# Designing a minibinder against HpaR

The target was HpaR from Thermaceae, the regulator of the homoprotocatechuate degradation operon; the sequence used may represent a single domain of the protein. Its binding site consisted mainly of a helical stretch near the N-terminus, together with a loop and helix further along the chain.

Target sequence: MTSSPDPDPLRLMNAFWQLRTLLAVRFGRRVEGETGINPKDFFALMAIDSGFSYPSDLAQHFMQPTYSVSRIVEGLTSAGLIEREFDESDARRTRLSLTPKGQEKLQAAKEVWRNEIRAVLRRLPLEHQEQLIQHLETLARLSREEPEG

Starting binder sequence: SELVDLLKDQIKQLGPFADRVERILRRLQEVPQSPEVDLVNMLIFMALDFGDPEAFAEFLRKVFGDVEGSGDEVFERLLRRAEEVVEEAERQ

Computed backbone of the complex, before any changes:
Amino acid sequence: MTSSPDPDPLRLMNAFWQLRTLLAVRFGRRVEGETGINPKDFFALMAIDSGFSYPSDLAQHFMQPTYSVSRIVEGLTSAGLIEREFDESDARRTRLSLTPKGQEKLQAAKEVWRNEIRAVLRRLPLEHQEQLIQHLETLARLSREEPEG
Amino acid sequence: SELVDLLKDQIKQLGPFADRVERILRRLQEVPQSPEVDLVNMLIFMALDFGDPEAFAEFLRKVFGDVEGSGDEVFERLLRRAEEVVEEAERQ
């Protein structure tokens, strides 16, 4: 069994979800003003750019209802950020892809995201920033491995 | 509070649950930390991150398995539990 001073694991998970949510909120407050797209637009563009090229794939990826995803896709299409192309592998479907304007908006929004993360991380001393990142990377790696014994 | 102000749009997306969530978050900021408080606070932040009760319920099913009920029913149970936890913590 664990020794007496073990921290409560729920403290870790509570801190993780608070940070994740607050980073997303900070990003949302800046990204639309700086780039003209909102956070849902950004994450949809990232997913399409990464190969989630059909609305059903996006719905599954975001764990969102199809109607919610369809509304996002229609908005992106109307704004000229994505386009539908004939799917060479499946004639019954059209595939989504980023236009050059969409690529430019995606890259600008990625920089906003990077800057918001940097701003929060820099509230820690530099040495602690590095330690935090290393610990999170280690836990992610160990969580993919089979537990010993 | 500054936390609630930062989350106002996320809270609003929860529709009929928004006022309860706002009150719970304000109260949670004023109570002592405990495992029960940490758990409900974590679950509320998860729900805010998903923004839709059914999406939240689907995530919980994927991660934790047997989670019964519609998204609204799951959310109602969370809020009832959170209200109980916060009320108990306020008595401390």
């Amino acid at each position: 069994m664990t020794s007496s001073p073990d921290p409560d694991p729920l403290r870790l998970m509570n801190a993780f979800w608070q940070l994740r949510t607050l980073l997303a909120v900070r990003f949302g407050r800046r990204v639309e003003g700086e780039t003209g797209i909102n956070p849902k637009d950004f994450f949809a563009l990232m997913a399409i750019d990464s190969g989630f090229s059909y609305p059903s794939d996006l719905a599954q990826h975001f764990m969102q209802p199809t109607y919610s995803v369809s509304r996002i896709v229609e908005g992106l299409t109307s704004a000229g950020l994505i386009e539908r192309e004939f799917d060479e592998s499946d004639a019954r479907r059209t595939r989504l892809s980023l236009t050059p304007k969409g690529q430019e908006k995606l890259q600008a929004a990625k920089e906003v995201w990077r800057n918001e993360i940097r701003a929060v991380l820099r509230r820690l001393p530099l040495e602690h920033q590095e330690q935090l990142i290393q610990h999170l990377e280690t836990l992610a790696r160990l969580s993919r491995e089979e537990p010993e014994g | 509070s500054e936390l609630v102000d930062l989350l106002k749009d996320q809270i609003k997306q929860l529709g009929p649950f928004a006022d309860r969530v706002e009150r719970i978050l304000r109260r949670l900021q004023e109570v002592p930390q405990s495992p029960e408080v940490d758990l409900v606070n974590m679950l509320i932040f998860m729900a805010l991150d998903f923004g839709d009760p059914e999406a939240f319920a689907e995530f919980l099913r994927k991660v934790f398995g047997d989670v019964e009920g519609s998204g609204d029913e799951v959310f109602e149970r969370l809020l009832r539990r959170a209200e109980e936890v916060v009320e108990e913590a306020e008595r401390q």

All structures and binding outcomes here came from a structure prediction model, and none was measured experimentally.

In the starting model of the 92-residue binder, helix 3 lay along the target from L10 to T21, with binder residues M42, F45, M46 and D49 gathered around target W17. Helix 1 met target L22, V25 and R29, and helix 4 reached target M63. Each round was built on, and compared with, the best design so far, called the reference. Mutations always refer to the binder.

## Round 1: Q10M/L39I

Q10, in helix 1, rested against target V25, and L39, in helix 3, against target L10. Per the model, Q10M/L39I probably lowered affinity for the target.

The variant could not be placed reliably, so its contacts were unknown. Methionine removed a polar amide, and isoleucine brought a branch close to the backbone, which suits a helix less well than leucine does. Either could have been responsible, and the starting design remained the reference.

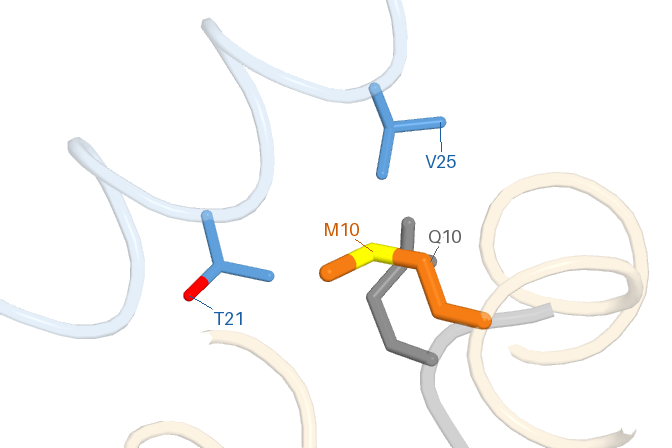
Q10M near target T21 and V25, with the old side chain in gray, the new one in orange and target residues in blue. In every panel, a dashed line is a polar contact in that particular model; the text follows the consensus of the predictions, so the two can differ.

## Round 2: D38F/D52I

D38, in helix 3, touched target L10 and sat near the like charge of target D8. The loop residue D52 had no consistent contact with the target. Relative to the reference, D38F/D52I was likely to be highly detrimental to binding.

No dependable bound arrangement emerged, and the pair was dropped. Both mutations exchanged a charge for a hydrophobic group. Aspartate often stabilizes a turn or the start of a helix, so D52I may have disturbed the binder itself, but its effect could not be separated from that of D38F.

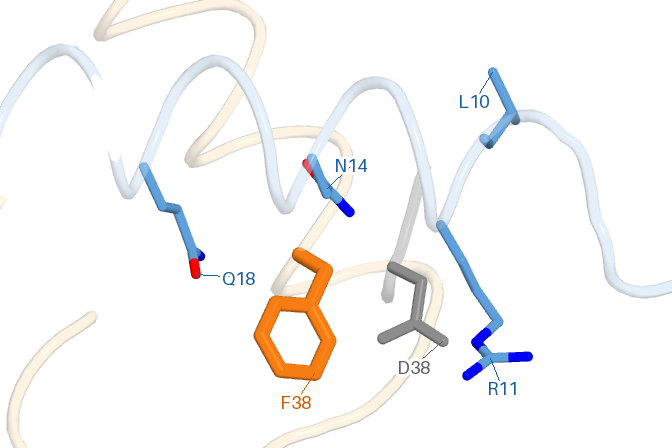
D38F near target L10, R11, N14 and Q18.

## Round 3: M42D

M42, in helix 3, nestled against target M13, N14 and W17. One would have expected the M42D variant to bind much more weakly than the reference.

The model no longer settled on a binding mode. Aspartate is too short to fill the space of a methionine, and burying its charge beside a methionine and a tryptophan would probably be costly. M42 was retained.

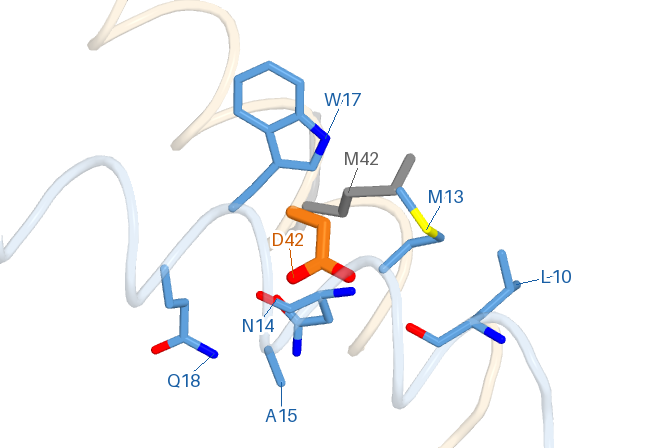
M42D, overlaid on the earlier design's pose, with target L10, M13, N14, A15, W17 and Q18.

## Round 4: V74I

V74 lay in helix 5 and made no lasting contact with the target. The V74I variant's predicted affinity was essentially maintained.

I74 also stayed clear of the target. Binder L6 picked up a contact with target L22, without evident benefit. An extra methylene away from the interface seemed to matter little, and the reference was unchanged.

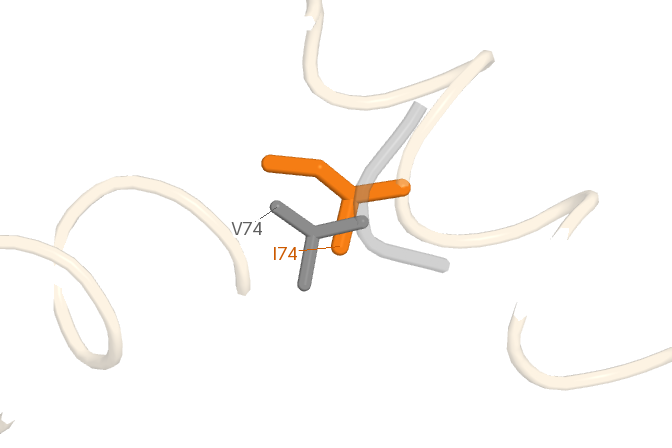
V74I, with no target residue close enough to be drawn.

## Round 5: L6G

L6, in helix 1, made a backbone hydrogen bond with target R29. According to the model, L6G probably caused a large drop in affinity.

The variant's position on the target was uncertain. A backbone hydrogen bond does not require a leucine side chain, so the likelier explanation was structural: glycine favors helices poorly and may have loosened the segment that presented L3 and L7 to target L22. L6 stayed.

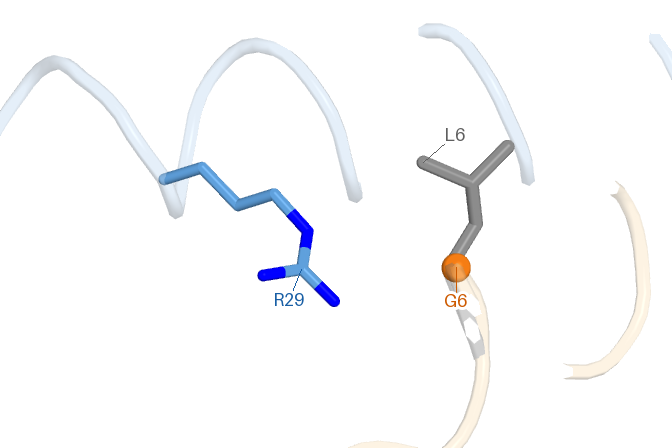
L6G, superimposed on the earlier design's pose, with target R29.

## Round 6: D49Y

D49, in helix 3, lay against target W17 and formed a salt bridge with target R20. Compared with the reference, D49Y was likely to be beneficial for binding.

Y49 packed against both W17 and R20 and hydrogen-bonded to the arginine, while binder F45 gained contact with target L22. Tyrosine can cover the nonpolar stem of an arginine and still offer it a polar partner, which plausibly outweighed the lost salt bridge. This variant became the reference.

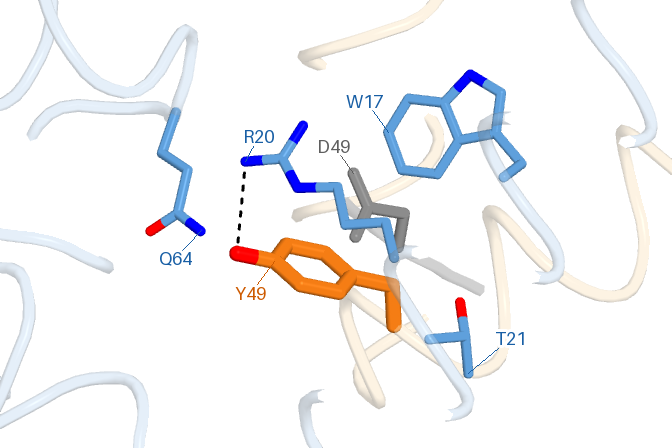
D49Y among target W17, R20, T21 and Q64.

## Round 7: P35S/A55Y

P35, in helix 3, only grazed target D8 and L10, while A55, in helix 4, sat against target P65. The P35S/A55Y variant would have been expected to bind more tightly than the reference.

S35 formed a hydrogen bond with target D8, something proline has no donor for. Y55 gave up the P65 contact and brushed target Q64 and S68. The hydrogen bond was an attractive explanation, but neither mutation was tried alone, so the credit belonged to the pair. Both were carried forward.

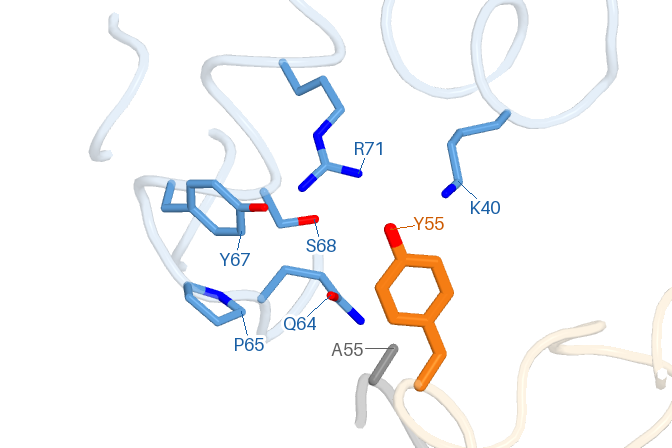
A55Y with target K40, Q64, P65, Y67, S68 and R71.

## Round 8: F50H

F50, in helix 3, made only glancing contact with target W17. Modelled affinity held roughly steady in the F50H variant.

H50 sat more closely against W17, and binder Y55 settled onto target S68. These contacts brought no clear gain, perhaps because the smaller, more polar ring offset the closer fit. The reference kept F50.

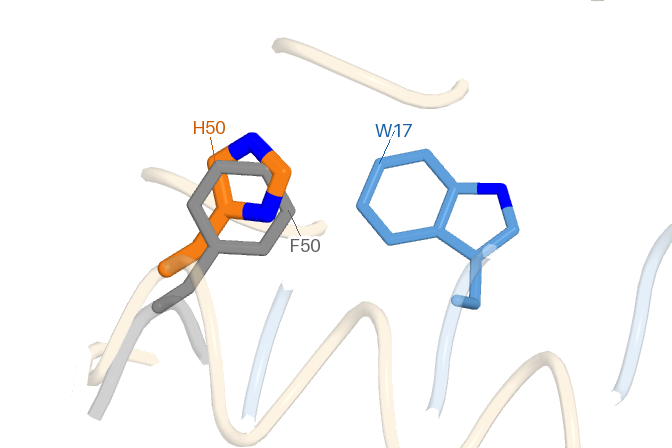
F50H beside target W17.

## Round 9: D38Y

In the current reference, D38 touched target L10 and N14, hydrogen-bonded to N14 and still lay near the negative charge of target D8. Per the model, D38Y probably boosted affinity.

Y38 lost the hydrogen bond but spread across target D8, L10, R11 and N14. Relief of charge repulsion and broader packing were the likely reasons, and D38Y joined the reference.

Phenylalanine should have offered both advantages in round 2, which cast suspicion on its companion mutation, D52I. However, the tyrosine hydroxyl may have mattered on this partly polar patch, and the binder had changed in the meantime.

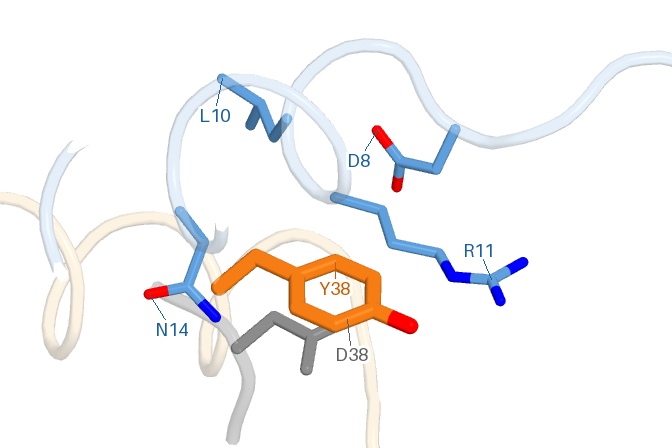
D38Y with target D8, L10, R11 and N14.

## Round 10: E58Y

E58, in helix 4, just reached target M63. Set against the reference, E58Y was likely to favor binding.

Y58 lay along target M63, Q64 and P65. Methionine and proline both make good partners for an aromatic ring, so tyrosine probably made use of a loop surface that the charged glutamate had left largely uncovered. The mutation was kept.

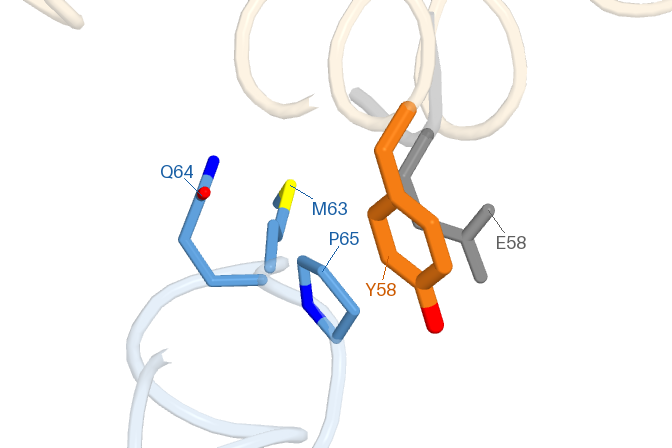
E58Y alongside target M63, Q64 and P65.

## Round 11: Q10F

Q10, in helix 1, still leaned on target V25. One would have expected the Q10F variant to bind about as tightly as the reference.

F10 touched target A24 as well as V25, but these small side chains may have offered the ring little extra burial. The position evidently tolerated a hydrophobic residue, a hint, though no proof, that L39I was the liability in round 1. Q10 was retained.

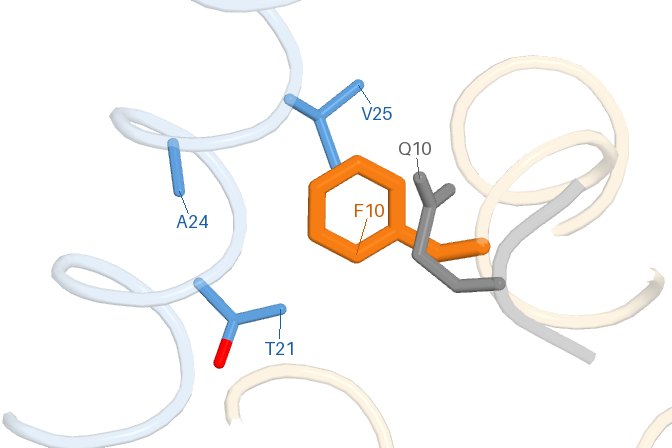
Q10F near target T21, A24 and V25.

## Round 12: K62I

K62, in helix 4, rested on target M63. The K62I variant's computed affinity was largely unchanged.

I62 made the same contact. The lysine had probably been using its hydrocarbon stem rather than its charge, and isoleucine supplied a comparable surface. The reference stayed as it was.

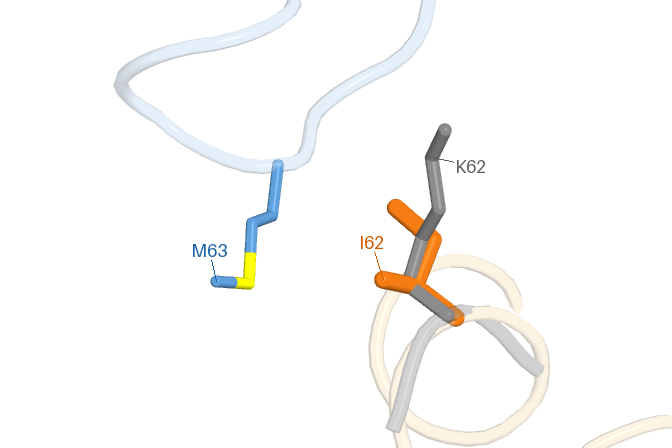
K62I next to target M63.

## Round 13: F45R

F45, in helix 3, packed against target W17, Q18, T21 and L22 and made a backbone hydrogen bond with T21. By the model's account, F45R probably reduced affinity sharply.

No trustworthy complex was obtained. Arginine replaced a rigid nonpolar ring with a flexible charged chain in the middle of the interface, presumably sacrificing packing while burying a charge. F45 remained.

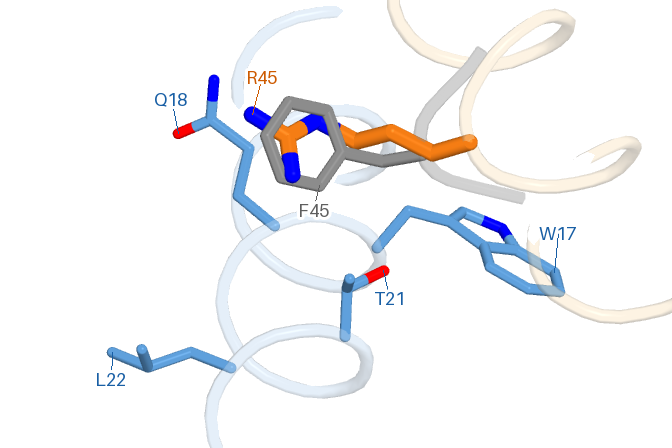
F45R with target W17, Q18, T21 and L22.

## Round 14: L48K

L48, in helix 3, was only lightly in touch with target T21. Relative to the reference, L48K was likely to be very damaging to binding.

The model could not locate this variant on the target with any certainty, and the slight original contact did not explain so large an effect. L48 may have supported the binder's own hydrophobic packing, or the lysine may have been stranded without a polar partner. The mutation was discarded.

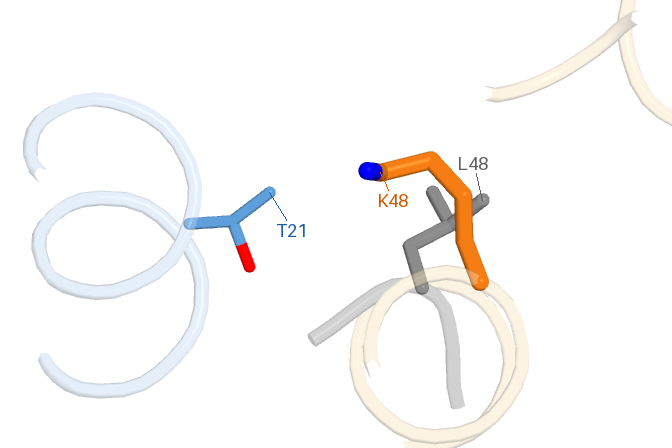
L48K near target T21.

## Round 15: M46R/E54Q

M46, in helix 3, packed against target W17, and E54, in helix 4, skimmed target Y67. The M46R/E54Q variant would have been expected to bind far more weakly than the reference.

R46 still contacted W17 and Q54 still skimmed Y67, but binder F50 and F59 both lost their packing against W17. The charged arginine may have disrupted the nonpolar cluster around the tryptophan, although a contribution from E54Q could not be excluded. Neither was adopted.

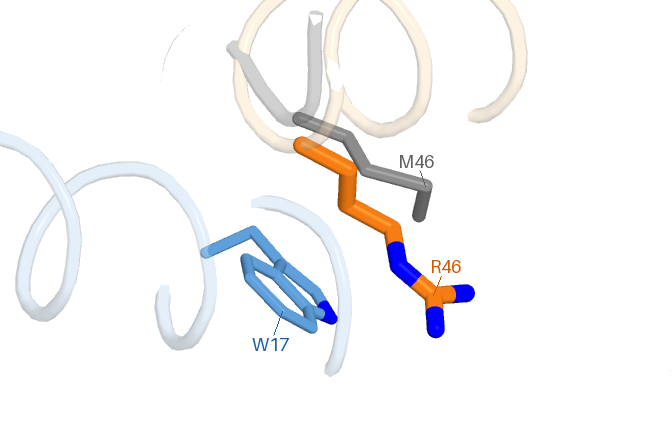
M46R beside target W17.

## The resulting design

The best design overall was the reference established in round 10, P35S/D38Y/D49Y/A55Y/E58Y. Its predicted binding was far better than that of the starting design, and its interface was modelled with confidence.

Final binder sequence: SELVDLLKDQIKQLGPFADRVERILRRLQEVPQSSEVYLVNMLIFMALYFGDPEYFAYFLRKVFGDVEGSGDEVFERLLRRAEEVVEEAERQ

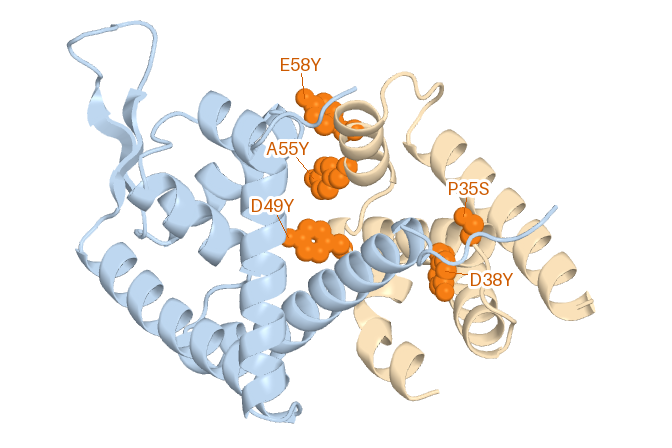
The final complex, with the target in pale blue, the binder in pale orange and side chains that differ from the start as orange spheres.

## What the predictions favored

The predictions favored a hydrophobic and aromatic cluster around target W17, supplied by binder M42, F45, M46, Y49, F50 and F59. Binder N41 hydrogen-bonded to target N14 beside this cluster. In helix 1, L3 and L7 covered target L22, and L6 held a backbone hydrogen bond with target R29.

Around that core, the model preferred tyrosine to acidic residues at binder positions 38, 49 and 58, where the rings covered the target's D8 to N14 patch, its W17 to A24 surface and its M63 to P65 loop, respectively. S35, which hydrogen-bonded to target D8, and Y55, against target Q64 and S68, were supported only as a pair. Positions 10, 50, 62 and 74 accepted the substitutions tried without a clear predicted gain, even where contacts were added.

The changes to avoid, on these predictions, were glycine at position 6 and charged residues in the nonpolar part of helix 3: aspartate at 42, arginine at 45, lysine at 48 and probably arginine at 46. L39I and D52I also deserved caution, though each was tried only alongside another mutation.